# A minibinder for a cotton F-box protein

The target is the F-box/FBD/LRR-repeat protein At3g52680-like from Gossypium, or possibly one domain of it: MLFFALSYCFDDGDDFPIFPCLLDLQLGIDYCFGWKLLPYFLENSPVLRYISLYRESETKYTTAIAEGKHKEADDTYGWKPPKQVPECLMDRLKNIEVRNLWRRKSECEVVKYLLENGKALEKMRISFEEDGISDEIDEDTIENFPRASESMILKISD

The starting binder has 65 residues: EETEEELEERIEKLIDQLEKSGKTSYAKWFKKQFKKLQKKKFKNKKYYYKKIINAIESVLNYPIV

Here is the predicted structure of the unmutated complex.
Amino acid sequence: MLFFALSYCFDDGDDFPIFPCLLDLQLGIDYCFGWKLLPYFLENSPVLRYISLYRESETKYTTAIAEGKHKEADDTYGWKPPKQVPECLMDRLKNIEVRNLWRRKSECEVVKYLLENGKALEKMRISFEEDGISDEIDEDTIENFPRASESMILKISD
Amino acid sequence: EETEEELEERIEKLIDQLEKSGKTSYAKWFKKQFKKLQKKKFKNKKYYYKKIINAIESVLNYPIV
């Protein structure tokens, strides 16, 4: 499994490596720019079968970093959906885990994209951050997102 | 506890390991990310240095090509 958590440094103009044999990815999502790398991994990992999207909570990195980016840039937290549906979503990506979700609209757009385009999905598991509350999104909204895979199992837990 | 300079030295050694193992495109990419991180004014740079270390070790230890 590849462990990766480097969103804070990456610029859109940077070259991104190709991972032709990457099957399993654990992608760390930081509070400021966390979703930025996800489209790049999806677009450059054609055989990817499993992703764990984990918001690494470290009480030491500060609300100031999150507030600075959240107030300074935009509230997408770096999410820009791929221009074309990545190859791995069409027939390879079977299992997705999303841990410590904040329930913000921008984060739910990521989940929505994965559900709508993940034709090979068999399972998605979502857990919410214990104290990270957003008023905007509840579990029913996520359960009602359109799904490209009719037989997949969506599991939402605390 | 490692200092910032000690963590930087580890990152440089790991990037050299990537180059020596034929993973030069990944080494080039990590060098660029490391240089950008060194210039940023983060309050807790050690946290981000540890993230780069884990990522490079992951690339060294797993068959990704």
């Amino acid at each position: 499994m590849l462990f990766f958590a480097l969103s804070y440094c990456f610029d859109d103009g940077d070259d991104f490596p190709i991972f032709p044999c990457l099957l399993d990815l654990q992608l760390g999502i930081d509070y400021c720019f966390g979703w930025k790398l996800l489209p790049y991994f999806l677009e450059n990992s054609p055989v990817l079968r499993y992703i764990s999207l984990y918001r690494e909570s470290e009480t030491k990195y500060t609300t100031a970093i999150a507030e600075g980016k959240h107030k300074e840039a935009d509230d997408t937290y770096g999410w820009k959906p791929p221009k074309q549906v990545p190859e791995c979503l069409m027939d390879r990506l079977k299992n997705i885990e999303v841990r410590n979700l904040w329930r913000r609209k921008s984060e739910c757009e990521v989940v929505k994209y994965l559900l709508e385009n993940g034709k090979a999905l068999e399972k998605m598991r979502i857990s919410f951050e214990e104290d990270g509350i957003s008023d905007e999104i509840d579990e029913d909204t996520i359960e009602n997102f359109p799904r490209a895979s009719e037989s997949m199992i969506l599991k939402i837990s605390d | 506890e490692e200092t910032e300079e000690e963590l930087e030295e580890r990152i440089e050694k790991l990037i050299d390991q990537l180059e020596k193992s034929g993973k030069t495109s990944y080494a080039k990419w990590f060098k660029k990310q490391f240089k950008k991180l060194q210039k940023k004014k983060f309050k807790n740079k050690k946290y981000y240095y540890k993230k780069i270390i884990n990522a490079i070790e992951s690339v060294l230890n797993y068959p990704i090509v």

The site centres on the target's N-terminal strand, around Phe4, and the aromatic-rich loops that follow. Binder helices 2 and 3 cover this surface, and the binder's tail reaches target Phe19 to Cys21. All structures and binding effects here are computed, not measured. Each step is compared with the baseline, the best design so far.

## Helix 3 and the target strand

Step 1 is A55D. Binder Ala55, in helix 3, rests against target Phe4 and Leu6. Computed against the baseline, the mutation is positive for binding, and it is kept. Asp55 retains Phe4 and hydrogen-bonds to target Tyr8 and the backbone of Ala5 and Leu6, while the pose shifts. A carboxylate suits exposed backbone NH groups, which probably explains the gain.

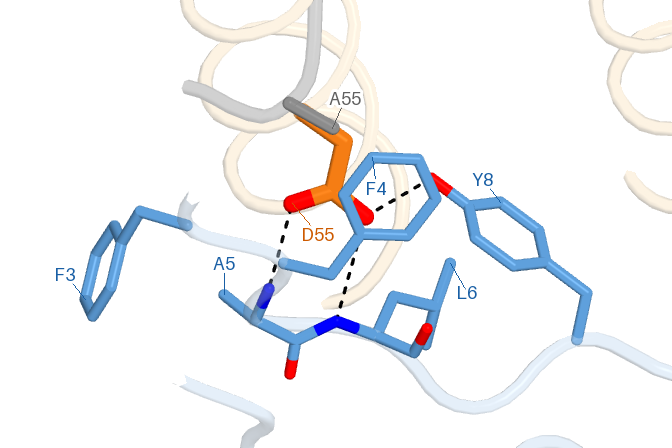
A55D beside target Phe4, Ala5, Leu6 and Tyr8, with the old side chain gray, the new one orange and the target blue. These views use one predicted model apiece and draw its polar contacts as dashes; a bond that most other predictions lack is treated as absent in the text.

Step 2 is F30L/K51A/S58M. Binder Phe30 touches target Phe4 and Tyr8, Lys51 forms a salt bridge with target Glu56, and Ser58 hydrogen-bonds to the backbone of target Phe3. What the set does, in the prediction, is sharply reduce binding, so it is dropped. No reliable pose emerges. Losing aromatic and polar anchors together may be responsible.

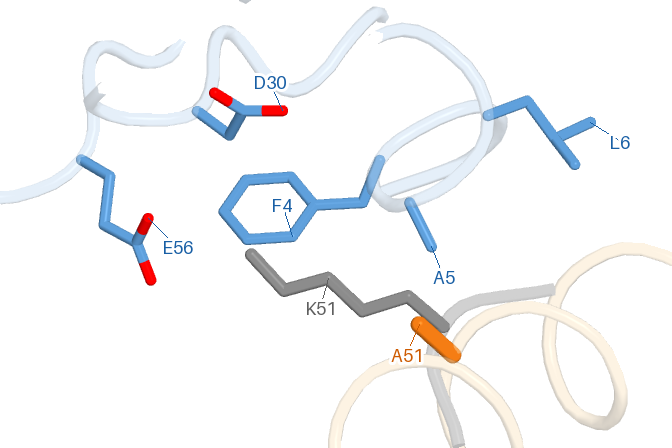
K51A near target Ala5, Leu6 and Glu56.

## The tail and the adjoining helix

Step 3 is P63N, at a binder loop position with no lasting target contact. The variant is predicted to be a much weaker binder than the baseline and is discarded. Asn63 finds no steady partner either. The contacts do not explain the loss, though proline's rigidity may help shape the tail.

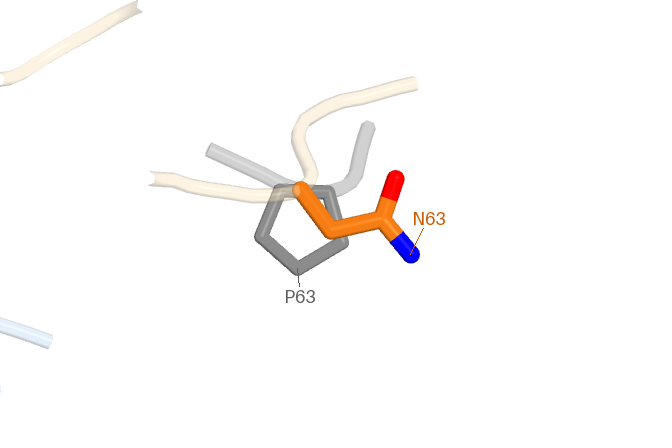
P63N, with no target residue near enough to draw.

Step 4 is I52M/D55S/V59T. Binder Ile52 touches target Tyr8, Val59 touches target Phe4, and Asp55 holds the target backbone. If these mutations are made, binding is expected to be poorer, so the baseline stands. Ser55 keeps the hydrogen bond to target Ala5 but loses those to Leu6 and Tyr8. Met52 meets target Leu6, and Thr59 only grazes the strand. The thinner hydrogen bonding is a plausible cause, though it is not isolated.

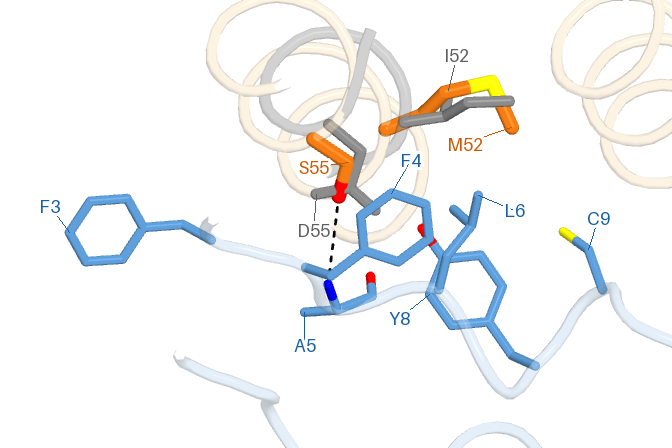
D55S and I52M near target Phe4, Ala5, Leu6 and Tyr8.

Step 5 is I64W. In this baseline, binder Ile64 just brushes target Pro20 and Cys21. The modelled variant underperforms the baseline and is set aside. Trp64 does reach target Phe19, but accommodating so large a ring may cost more than that contact returns.

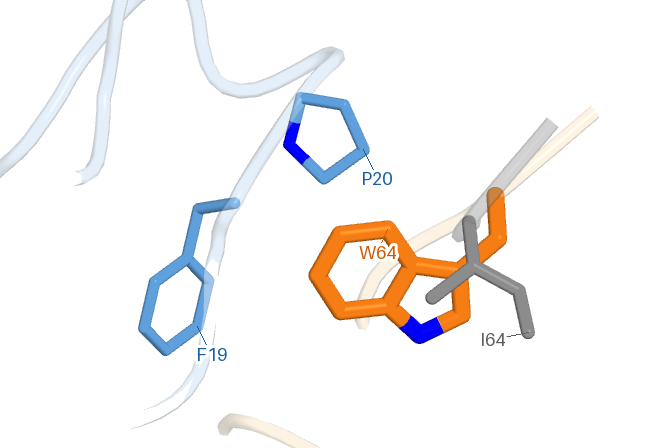
I64W beside target Phe19 and Pro20.

Step 6 is V59Y, replacing a binder valine that lies against target Phe4. Incorporating it is predicted to reduce affinity greatly, and valine stays. Tyr59 meets target Phe19 instead, while binder Trp29 and Gln33 lose target Tyr8. The ring is probably too bulky for the space beside Phe4.

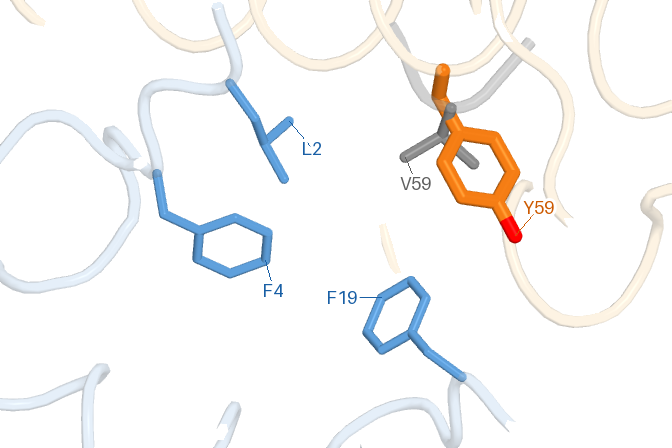
V59Y among target Leu2, Phe4 and Phe19.

## Both helices around target Phe4

Step 7 is S25Q/W29F/F42P. Binder Ser25 grazes target Pro17, and Trp29 sits among target Phe4, Tyr8, Phe10, Phe16 and Pro17. Binder Phe42 touches target Phe33. The computed outcome is positive for binding, and all three mutations join the baseline.

Gln25 lies against target Pro17 and hydrogen-bonds to the Ile18 backbone. Phe29 keeps tryptophan's partners except Tyr8, which binder Pro42 now touches. The longer polar side chain, the smaller ring or a stiffer loop could each help, and their shares cannot be separated.

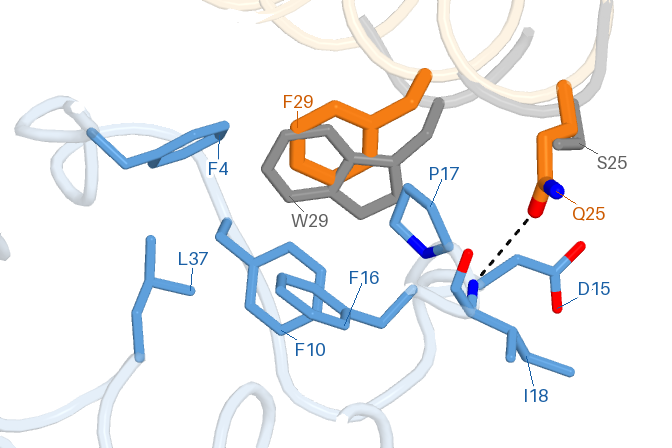
W29F and S25Q with target Phe4, Phe10, Phe16, Pro17 and Ile18.

Step 8 is N54L. Binder Asn54, in helix 3, has no regular target partner. What the mutation does, as modelled, is leave binding about as it was, and it is not adopted. Leu54 only skims target Phe4, presumably burying too little surface to matter.

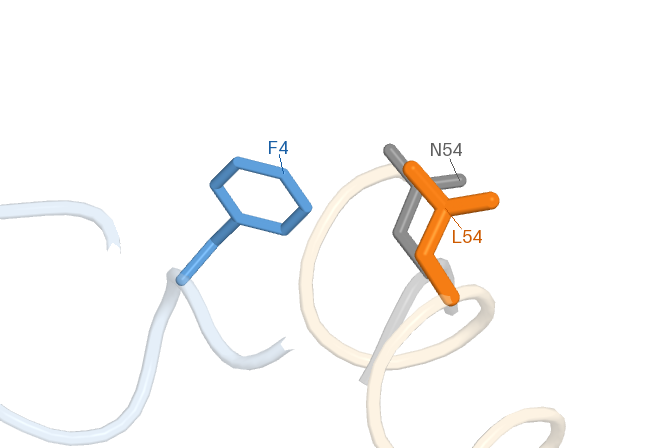
N54L near target Phe4.

Step 9 is D55I. Binder Asp55 touches target Phe4 and bonds to the backbone of Ala5 and Leu6. Set against the baseline, the variant is a far weaker predicted binder, so aspartate stays. Ile55 contacts target Leu2 and Leu6, but its side chain cannot hydrogen-bond. Even amid hydrophobic residues, this stretch of backbone appears to need a polar partner.

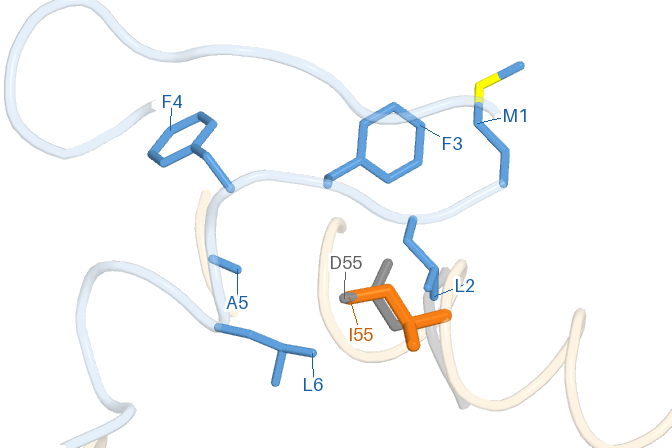
D55I along target Met1 to Leu6.

Step 10 is Y48M/K51W/S58I. Binder Tyr48 touches target Leu6 and Tyr8 and hydrogen-bonds to His70. Binder Lys51 pairs with target Glu56, and Ser58 with the target Phe3 backbone. With these mutations, binding is expected to be much poorer, and none is kept. Met48 retains only Tyr8, Trp51 has no stable partner, and Ile58 lies along target Met1 to Phe3. Binder Asp55 also loses its bond to Leu6. The added hydrophobicity apparently cannot replace the lost polar interactions.

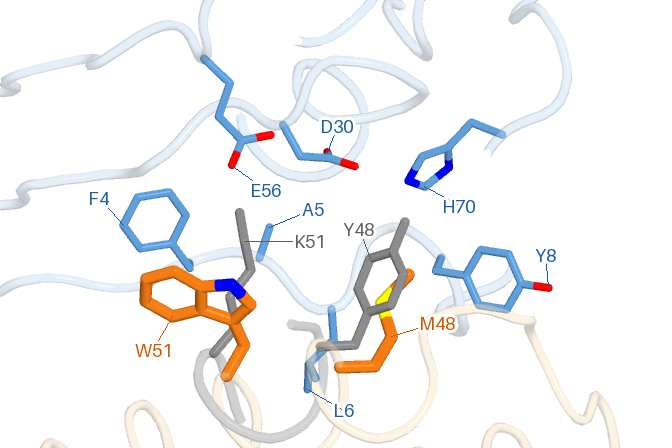
K51W and Y48M near target Leu6, Tyr8, Glu56 and His70.

## Helix 2 and the target loops

Step 11 is F30L alone. Binder Phe30 now rests on target Phe4. The binder with this mutation is predicted to underperform the baseline badly and is dropped. Leu30 meets target Leu6 instead, binder Phe29 also loses Phe4, and binder Tyr26 loses its bond to target Ile18. The ring seems to keep helix 2 seated, so its removal may have contributed in step 2.

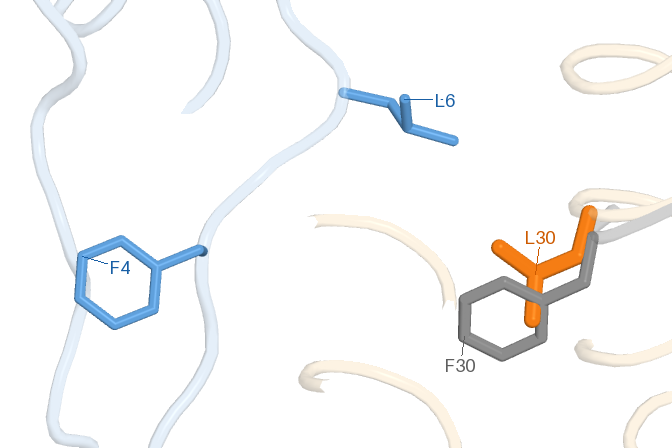
F30L beside target Phe4 and Leu6.

Step 12 is Q33V. Binder Gln33 touches target Cys9 and Phe10 and hydrogen-bonds to the latter's backbone. Incorporating valine reduces predicted affinity, so the baseline holds. Val33 reaches only target Leu6, and binder Phe29 and Phe30 both lose target Phe4. A side chain branched at its beta carbon may sit awkwardly in this helix and disturb its neighbours.

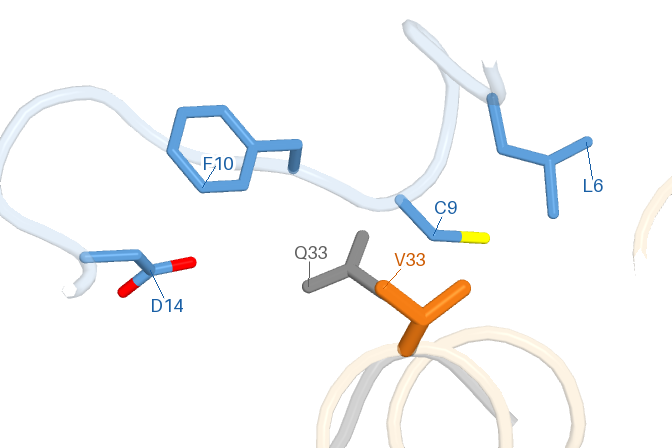
Q33V near target Leu6, Cys9, Phe10 and Asp14.

Step 13 is Q33L, replacing the same glutamine beside target Cys9 and Phe10. The computed result is positive for binding, and leucine is carried forward. Leu33 keeps both neighbours and adds target Leu6, although glutamine's hydrogen bond goes, as do those from binder Lys36 and Lys40 to the target backbone. Leucine favours helices and may fit here without valine's disruption.

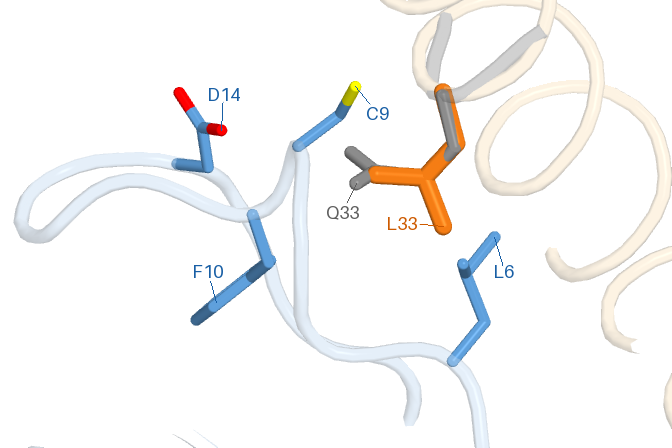
Q33L near target Leu6, Cys9, Phe10 and Asp14.

Step 14 is Y26V/F29V/P63R. Binder Tyr26 contacts target Pro17, Phe19 and the Ile18 backbone. Binder Phe29 sits in the target's aromatic cluster, and Pro63 grazes target Cys21. The predicted effect is to reduce binding severely, and the set is rejected. The binder can no longer be placed with confidence. Valines probably cannot fill in for the rings, but step 3 suggests that losing the proline could also matter.

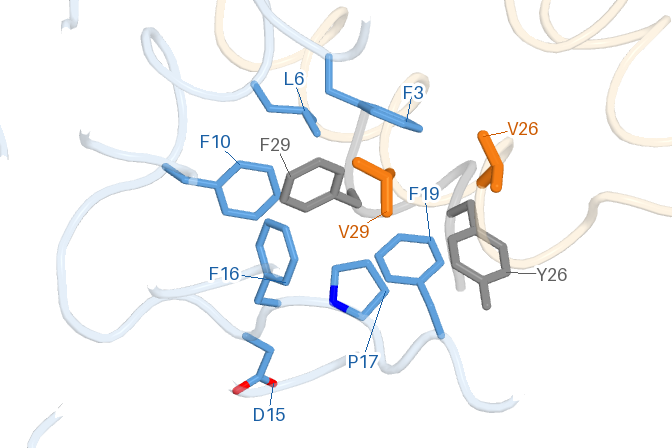
F29V and Y26V with target Phe10, Phe16, Pro17 and Phe19.

Step 15 is L33S. Binder Leu33 lies against target Leu6, Cys9 and Phe10. The variant is predicted to be a roughly equivalent binder, and leucine stays. Ser33 makes only faint contact, but binder Lys36 and Lys40 regain their bonds to the backbone of target Cys9 and Tyr8. These may offset the lost packing, so hydrophobic bulk seems optional here.

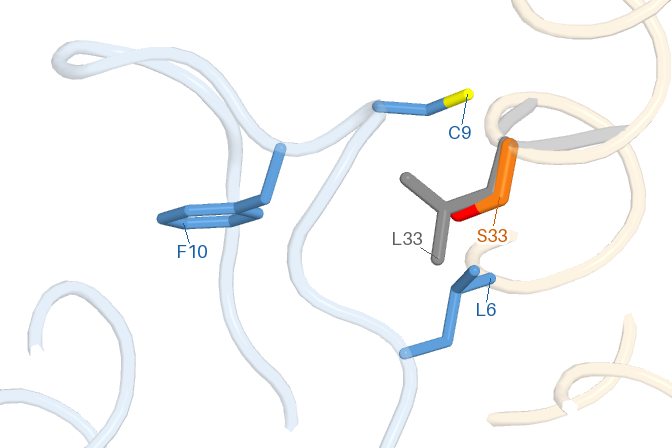
L33S beside target Leu6, Cys9 and Phe10.

## The tail at target Cys21

Step 16 is I64L. Binder Ile64 now touches target Phe19 and shares a main-chain hydrogen bond with Cys21. If the mutation is made, binding is expected to be comparable, and the baseline is unchanged. Leu64 has no lasting contact, but binder Tyr62 picks up a bond to the Cys21 backbone, which may compensate.

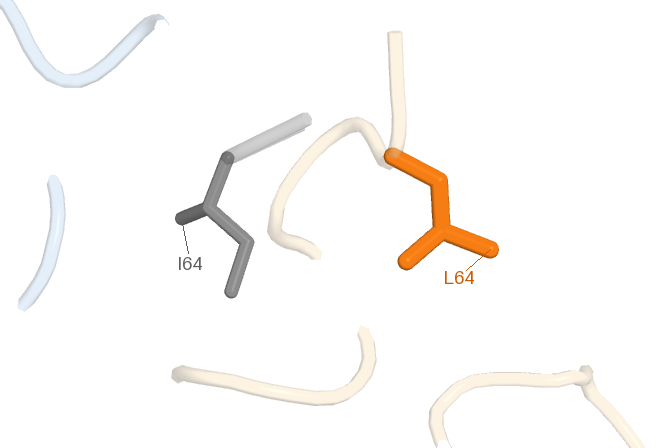
I64L, with the old binder laid onto the new pose and no target residue near enough to draw.

## What the target wants

The best design carries S25Q/W29F/Q33L/F42P/A55D. It is predicted to bind far better than the start, with a confidently modelled interface.

Its sequence is: EETEEELEERIEKLIDQLEKSGKTQYAKFFKKLFKKLQKKKPKNKKYYYKKIINDIESVLNYPIV

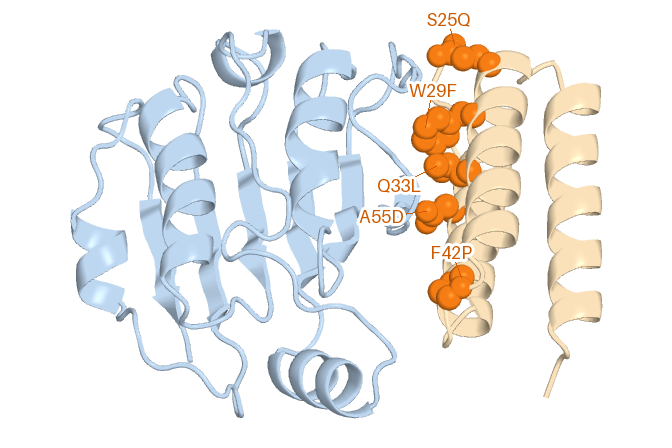
The final complex, with the target pale blue, the binder pale orange and the side chains that differ from the start as orange spheres.

The predictions favor an aromatic face on helix 2, with binder Tyr26, Phe29 and Phe30 covering the target's phenylalanines and Pro17. On helix 3 they favor well-placed polar groups, most clearly Asp55 against the backbone of target Ala5 and Leu6. Binder Tyr48, Lys51 and Ser58 pair with target His70, Glu56 and Phe3, although they, like Tyr26 and Phe29, are only tested in combinations. Binder Lys32 and Lys36 complement the target's Asp11 and Asp14 patch but are never varied.

Binder position 33 accepts leucine or serine, position 59 seems to suit a compact residue such as valine, and position 63 favors proline over asparagine. The predictions argue against isoleucine at 55, leucine at 30, valine at 33 and large rings at 59 or 64.